# Shaping a minibinder against Campylobacter KdsC

The target is 3-deoxy-D-manno-octulosonate 8-phosphate phosphatase KdsC from Campylobacter: MIEIIFLDVDGCLSDGGIYKTNSGDEFKRFDVKDGFGVEQWNKMGKLTAIITGKSSTIVEQRAKELGIKYCFQGVKDKLAKAGEILELEGLSWENTAAIGDDFNDMRLLSKVALSFCPNDAHELVKPSIRLSKNGGHGAVRQMIEIIIDRSNLKDEWMKRWL

The starting design is a 91-residue minibinder: MLKKEDRKEFIKEAEAAYKKMKEENEDNSNSELFINFLKIFKKYLGKVPSGKEIYSFSEEELKKYGFDPNATIKELQYAYFLKLKEKFLKQ

Co-folded model of the target and the binder:
């Protein structure tokens, strides 16, 4: 049974866009449907972890908003970091899902029990499931709902919305 | 439930690990020192803090433990340690 989802940010939780102003401010765009899905998954007693190569205070704030337990940024070796989290949680690779969109995700995606990429991920990324939604536009929500359906958690999931 | 001697050792190890983490002045997003801090919870309590536990604080509680609403996720986990320490010292 999937207990933890490893999340990439740019191109998965976000659309991968870089948004800056002349004054040096930075923005990221996140999808509300993705956020609600992640939040409800965590409230069911499941886990999420952000593992990203970049570093941004916006990502830390988003993680807190959604109840994401782990937010590791500036990570070069995502597979190694995921392994450390699993050891802390007493989980195995058969308890894992991940979403990623580019080459730096491929080692992690090949190791997890169920891997996903958004529809607009690089064509050479070959997960278990390529989603029909784009990054930052419902892909993460779609992934969570597929996991719920495959795990026979639909009744518990629906109670949280009704 | 931790025995009294184990509570003292847990507090001692956890505070030392957090102090070392702050002294290194490192971006905690990748710090092995943070992983080692969490391993102390597992060593003494059998598990790391849950998501529900680290997200249980009001603004008032965070200020009580010396943190503001912008506390990082790592700081929330230390705040939870301080909550446990407070409970252990009252018992």
């Amino acid at each position: 049974m999937i207990e933890i989802i490893f999340l990439d940010v740019d191109g998965c939780l976000s659309d991968g866009g870089i948004y800056k102003t002349n004054s040096g401010d930075e923005f990221k765009r996140f999808d509300v449907k993705d956020g609600f899905g992640v939040e409800q998954w965590n409230k069911m007693g499941k886990l999420t972890a952000i593992i990203t190569g970049k570093s941004s205070t916006i990502v830390e704030q988003r993680a807190k908003e959604l109840g994401i337990k782990y937010c590791f940024q500036g990570v070069k070796d995502k597979l190694a970091k995921a392994g450390e989290i699993l050891e802390l949680e007493g989980l195995s690779w058969e308890n894992t899902a991940a979403i990623g969109d580019d080459f730096n995700d491929m080692r992690l995606l090949s190791k997890v029990a169920l891997s996903f990429c958004p529809n607009d991920a690089h064509e050479l990324v070959k997960p278990s499931i390529r989603l029909s939604k784009n990054g930052g536009h419902g892909a993460v929500r779609q992934m969570i709902e597929i996991i719920i359906d495959r795990s026979n958690l639909k009744d518990e999931w629906m109670k949280r919305w009704l | 439930m931790l025995k009294k001697e184990d509570r003292k050792e847990f507090i001692k190890e956890a505070e030392a690990a957090y102090k070392k983490m702050k002294e290194e002045n490192e971006d905690n997003s990748n710090s092995e020192l943070f992983i080692n801090f969490l391993k102390i919870f597992k060593k003494y309590l059998g598990k790391v803090p849950s998501g529900k536990e680290i997200y249980s604080f009001s603004e008032e509680e965070l200020k009580k433990y010396g943190f503001d609403p912008n506390a990082t996720i790592k700081e929330l986990q230390y705040a939870y340690f301080l909550k446990l320490k407070e409970k252990f010292l009252k018992q």

The site spans a target helix carrying Glu60 and Lys64, a loop from Gly67 to Lys69, a strand with Tyr70 and Phe72, and another helix carrying Lys81, Glu84, Glu87 and Leu88. The binder meets it with helices 2, 3 and 5 and nearby loops.

All structures and binding outcomes here come from computation, not experiment. Each design adds substitutions to the parent, the best binder sequence so far.

## Helix 2 and the edge of helix 3

What do F34M, K42L and Y55I do together? Predicted binding is sharply reduced. In the parent, binder Phe34 rests on target Phe72, while Lys42 and Tyr55 hydrogen-bond to the backbone of target Glu87 and Ile68, respectively. The replacements cannot make those side-chain bonds, and no reliable pose emerges.

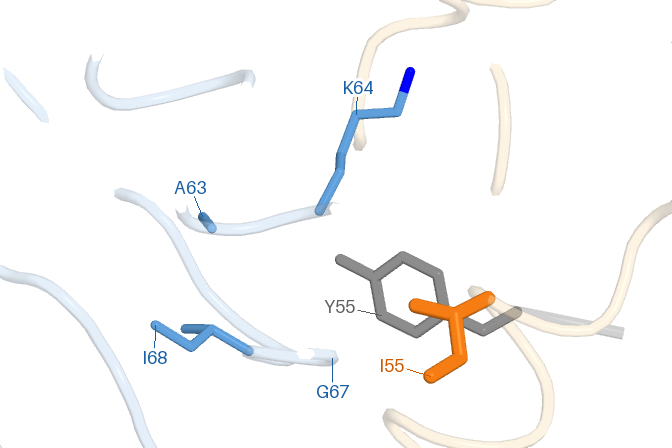
Y55I overlaid on the parent's pose near target Lys64, Gly67 and Ile68, with the old side chain gray, the new one orange and target residues blue. Here and below, any dashes link polar atoms that lie close in one sampled model; some don't hold up in repeat predictions, and the text doesn't count them.

How about I35F, A71W and Q77H? This design is a poorer predicted binder. Its Phe35 adds target Lys81 and Glu84 to the Phe72 and Leu88 that isoleucine touched, but binder Pro69 loses its backbone bond to target Lys64. The contacts give no clear cause.

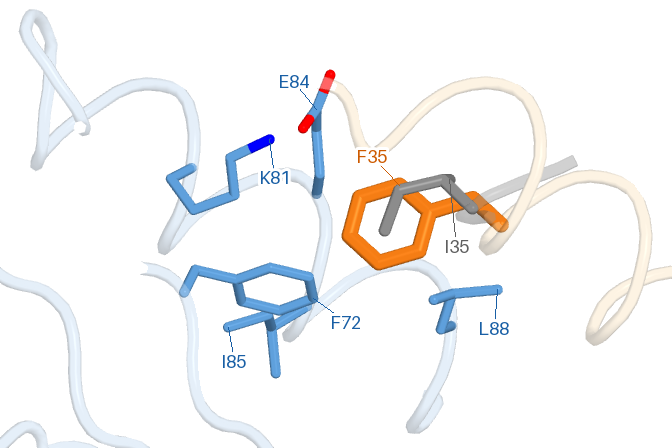
I35F beside target Phe72, Lys81, Glu84 and Leu88.

What follows from K42Y, A71R and I73F? Predicted affinity decreases steeply, and the binder's placement becomes uncertain. The parent's Ile73 lies against target Glu60 and Lys64, where a rigid ring may fit badly, though any of the three could be responsible.

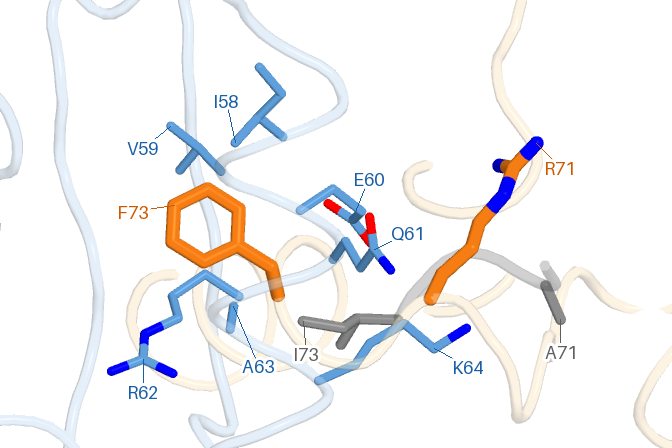
I73F and A71R overlaid on the parent's pose near target Glu60 and Lys64.

Where do L38I, S50A and Y55M lead? The design is predicted to bind far worse. Binder Ile38 still meets target Leu88, but Met55 keeps only Gly67 of tyrosine's partners, losing Lys64 and Ile68. A flat ring probably covers this stretch of target better than a flexible chain.

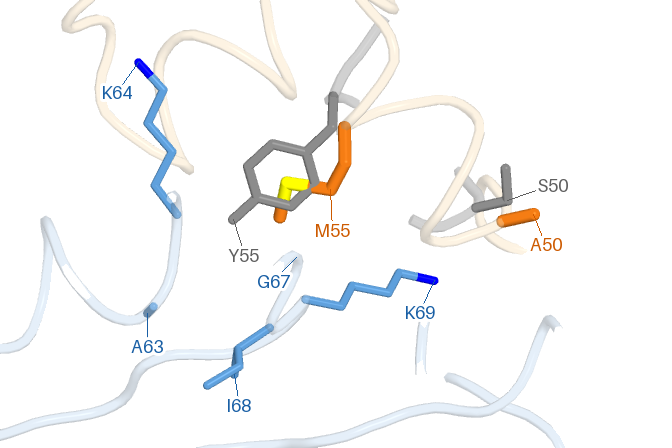
Y55M and S50A near target Lys64, Gly67, Ile68 and Lys69.

What about N30T, K42F and T72R? The set is predicted to be very harmful. Binder Arg72 gains a salt bridge to target Glu60, but Phe42 gives up lysine's bond to target Glu87 and only grazes Leu88. Position 42 may need a polar tip that can reach the target backbone.

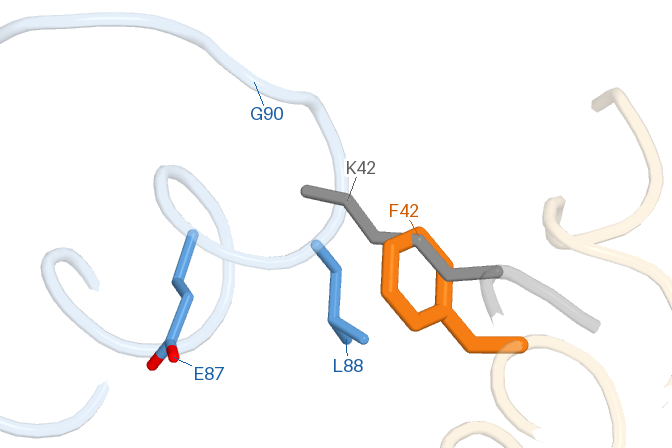
K42F beside target Glu87 and Leu88.

How do K39R, G51A and Y55F fare? Predicted binding is improved, and this design becomes the parent. Binder Arg39 forms a salt bridge with target Glu87 that lysine lacked, and Ala51 adds a methyl against target Lys69. Phe55 loses tyrosine's hydrogen bond but keeps its packing and adds Lys69, suggesting that the ring matters more than the hydroxyl. The three share the credit.

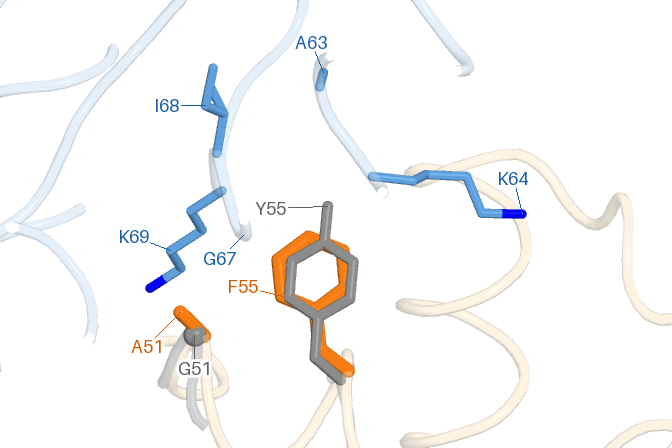
Y55F and G51A with target Lys64, Gly67, Ile68 and Lys69.

## Around the target's Phe72 and Leu88

What is the effect of D27N, E32D and I35V? Predicted binding is essentially unchanged, so the parent stays. Binder Asp32 preserves the salt bridge to target Lys81, still near the like-charged Glu84. The smaller Val35 keeps target Phe72 and Glu84 and also touches Leu88.

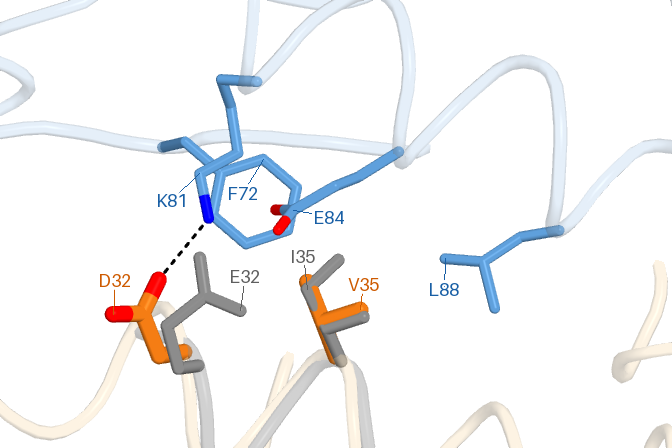
I35V and E32D near target Phe72, Lys81, Glu84 and Leu88.

What happens with S31M, L38F and A71Y? Predicted affinity drops heavily, with no dependable pose. Methionine cannot reproduce binder Ser31's hydrogen bond to target Lys81, and phenylalanine may crowd the spot where Leu38 met target Leu88.

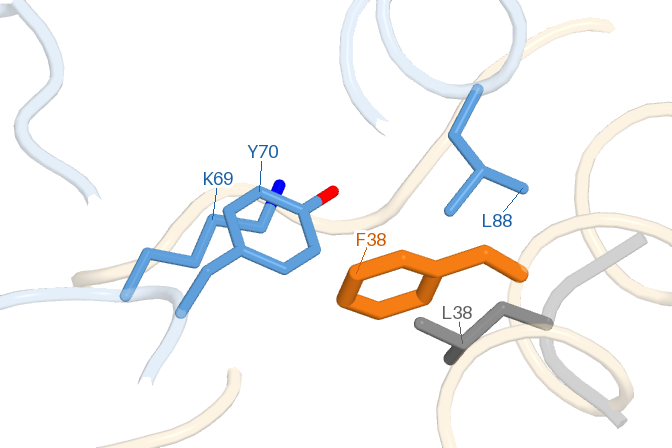
L38F overlaid on the parent's pose beside target Tyr70 and Leu88.

And with I54L, A71P and I73K? This is a much poorer predicted binder. Its Pro71 retains the backbone bond to target Lys64, but Lys73 loses isoleucine's packing and backbone bond to target Glu60, merely brushing its neighbours. Binder Pro69 and Phe55 also lose hold of Lys64, so this end of the interface appears to loosen.

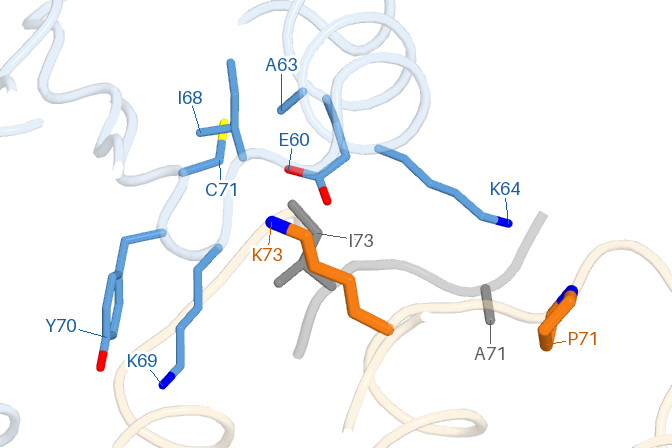
I73K and A71P near target Glu60, Lys64 and Cys71.

What comes of E32K, I35L and F55V? The design is predicted to bind much worse and has no trustworthy pose. Binder Lys32 puts a positive charge where glutamate paired with target Lys81, and Val55 removes the ring from the target loop. Either could outweigh the modest change at 35.

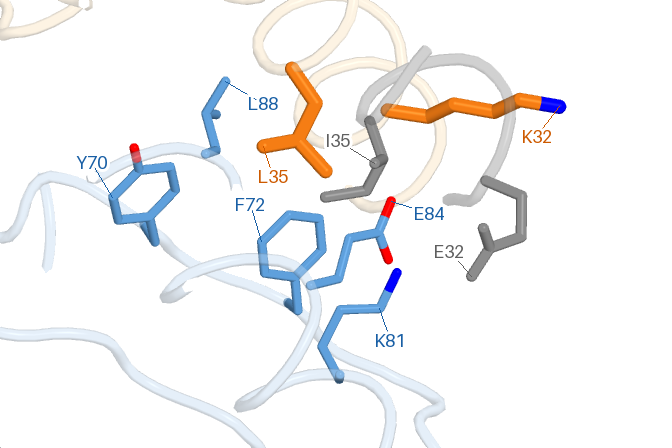
I35L and E32K near target Phe72, Lys81 and Glu84.

How does the binder respond to F34Q, T72S and Q77F? Predicted affinity increases, and all three pass into the new parent. Binder Gln34 still lies against target Phe72, while Ser72 eases off target Glu60. Phe77 packs on target Lys69, which glutamine hardly reached, plausibly covering lysine's hydrocarbon stem. Binder Leu38 also gains target Tyr70, and no single substitution can be credited.

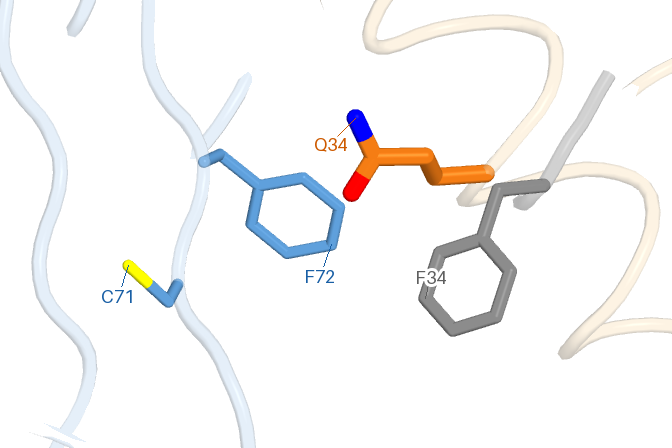
F34Q beside target Cys71 and Phe72.

## Helix 5 and the binder's loops

What do A51S, N70D and I73L bring? They are predicted to be harmless, but bring no gain and are not kept. Binder Ser51 has less contact with target Lys69 than alanine did. Leu73 holds the backbone bond to target Glu60 and shifts its packing to Cys71, so another branched hydrocarbon seems acceptable here.

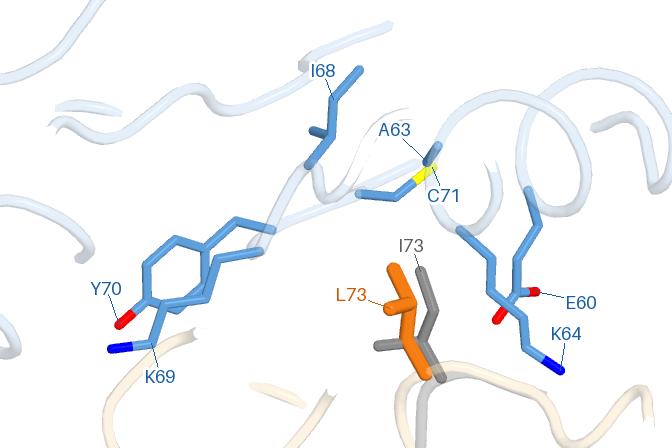
I73L among target Glu60, Lys64 and Cys71.

What about S29D, Q34L and L76Q? Predicted binding is reduced. Binder Leu34 touches target Phe72 as glutamine did, and positions 29 and 76 had little contact to lose. The cost may be indirect, since binder Leu38 leaves target Tyr70 and Ile54 leaves target Lys69.

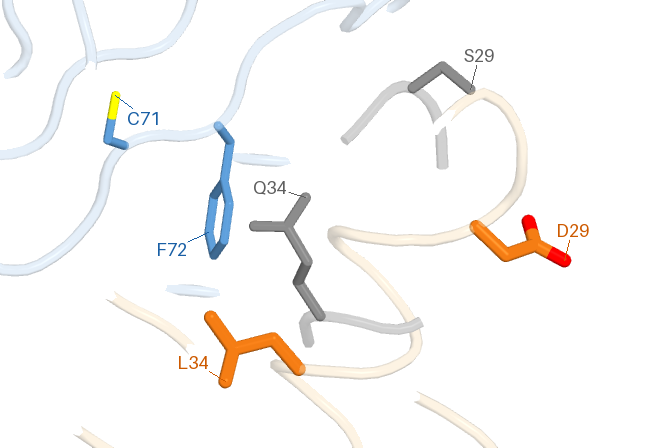
Q34L and S29D, with target Cys71 and Phe72.

How do N28L, V48N and L76D play out? They are predicted to be strongly harmful, leaving no convincing pose. Binder Val48 sat against target Leu88, a greasy partner that probably suits asparagine poorly. The other two positions scarcely touched the target, though they could affect the binder's fold.

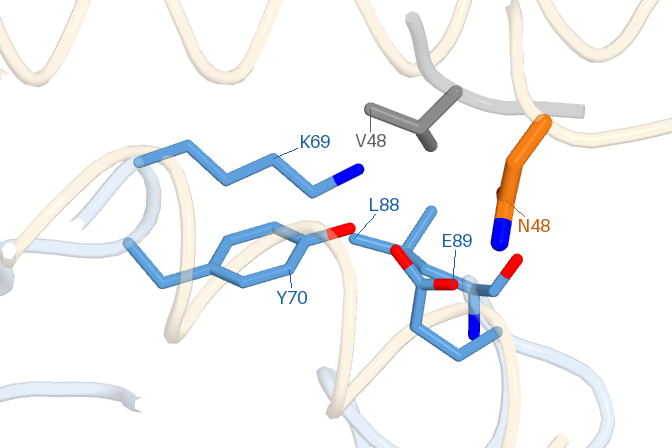
V48N overlaid on the parent's pose near target Tyr70 and Leu88.

Where do P49E, S50Y and I73P take the design? Predicted affinity falls far below the parent's, and no clear pose remains. Binder Pro49 and Ile73 made backbone bonds to target Lys69 and Glu60, respectively. Proline at 73 has no amide hydrogen to donate, and removing it at 49 may slacken that loop.

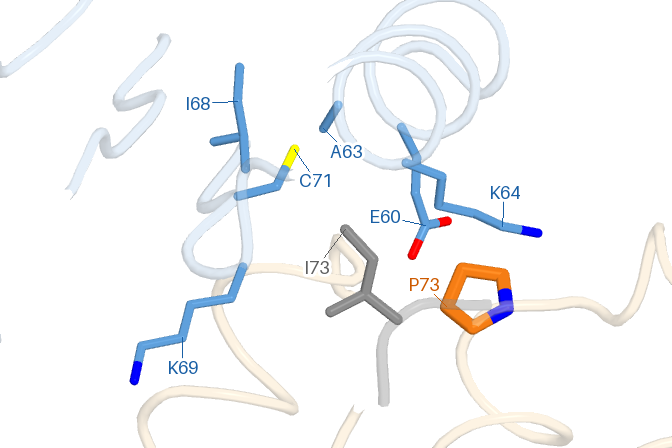
I73P overlaid on the parent's pose near target Glu60 and Lys64.

What results from N28T, A51I and I73R? The design is predicted to bind far worse. Binder Arg73 adds a salt bridge to target Glu60 and bonds to the backbone of Ala63 and Ile68, and Ile51 reaches target Gly67. However, binder Ile54 loses target Lys69 and Phe55 loses Ile68, hinting that the larger side chains disturb helix 3.

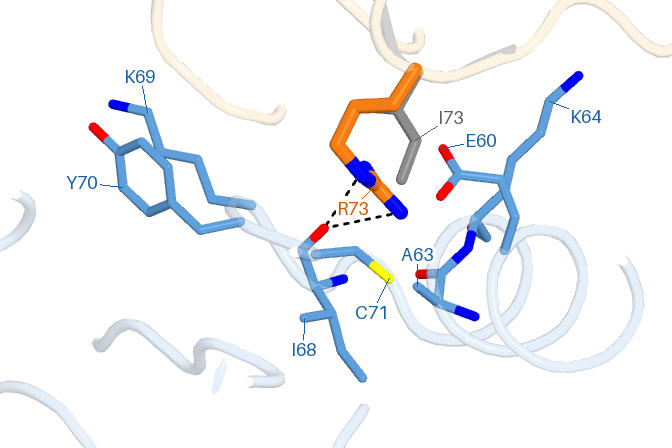
I73R among target Glu60, Ala63, Ile68 and Lys69.

What about P49G, A51I and I73E? Predicted binding is greatly reduced, and the pose is unresolved. Glycine could loosen the binder loop that bonds to target Lys69, Ile51 adds bulk nearby, and Glu73 would bring a like charge toward target Glu60.

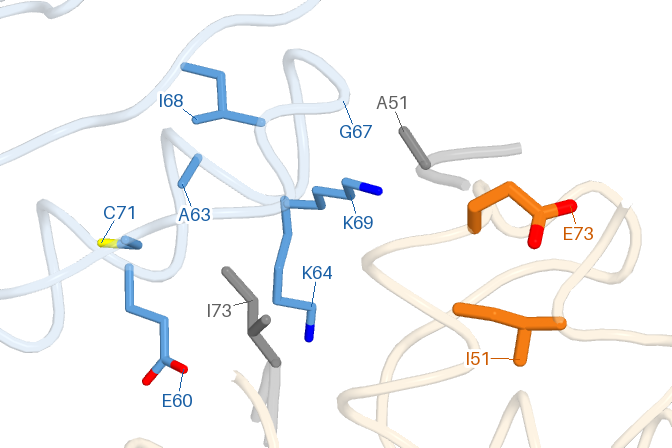
I73E and A51I overlaid on the parent's pose near target Glu60, Gly67 and Lys69.

How do D27Q, N70E and I73R compare? This is a poorer predicted binder. Its Arg73 pairs with target Glu60 and bonds to the backbone of Cys71, but loses isoleucine's backbone bond and Lys64 packing. Binder Gln27 also drops aspartate's backbone bond to target Ser55. The salt bridge apparently cannot make up for these losses.

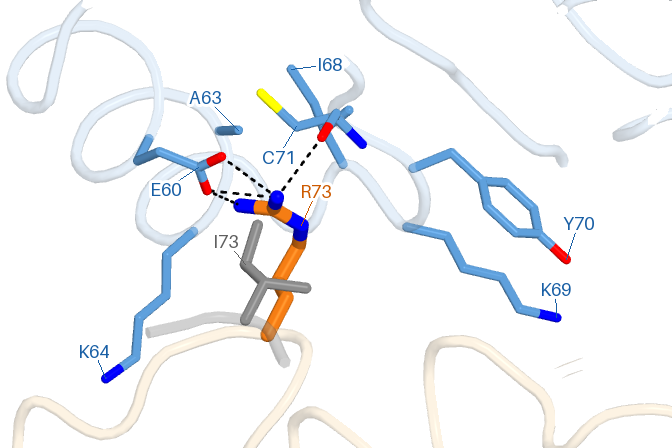
I73R near target Glu60, Lys64 and Cys71.

## The interface as a whole

The best design carries F34Q, K39R, G51A, Y55F, T72S and Q77F. It is predicted to bind better than the start, with a confidently modelled interface.

Its sequence is: MLKKEDRKEFIKEAEAAYKKMKEENEDNSNSELQINFLRIFKKYLGKVPSAKEIFSFSEEELKKYGFDPNASIKELFYAYFLKLKEKFLKQ

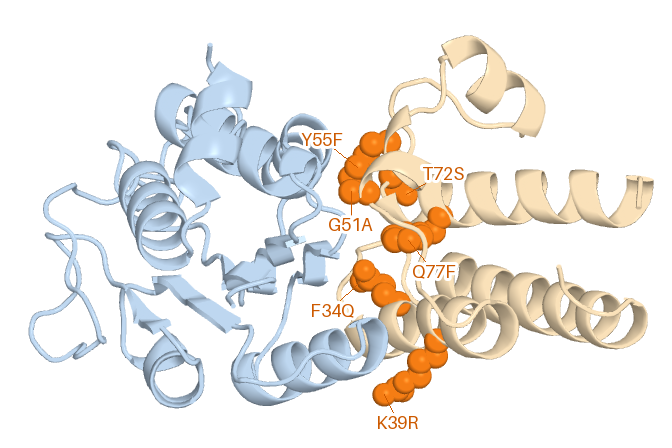
The final complex, with the target pale blue, the binder pale orange and side chains that differ from the start as orange spheres.

Because substitutions came in groups, preferences at single positions are inferences. Along helix 2, the predictions favor binder Ser31 bonding to target Lys81, Gln34 and isoleucine or valine at 35 against target Phe72, and Arg39 pairing with target Glu84 and Glu87. Binder Leu38 and Val48 cover target Leu88, while Lys42 bonds to its backbone.

Across the target's Lys64 to Lys69 stretch, they favor an aromatic ring at binder position 55 and a small residue at 51, with Ile54 and Phe77 against target Lys69. Binder Pro49, Ala71 and Ile73 supply backbone bonds, and position 73 appears to want isoleucine or leucine.

The predictions argue against losing the ring at 55, replacing Lys42 with a hydrophobic or aromatic residue, enlarging 51 to isoleucine, or putting a charge, proline or aromatic ring at 73. Neither added bulk nor a new salt bridge to target Glu60 is enough by itself to raise predicted affinity.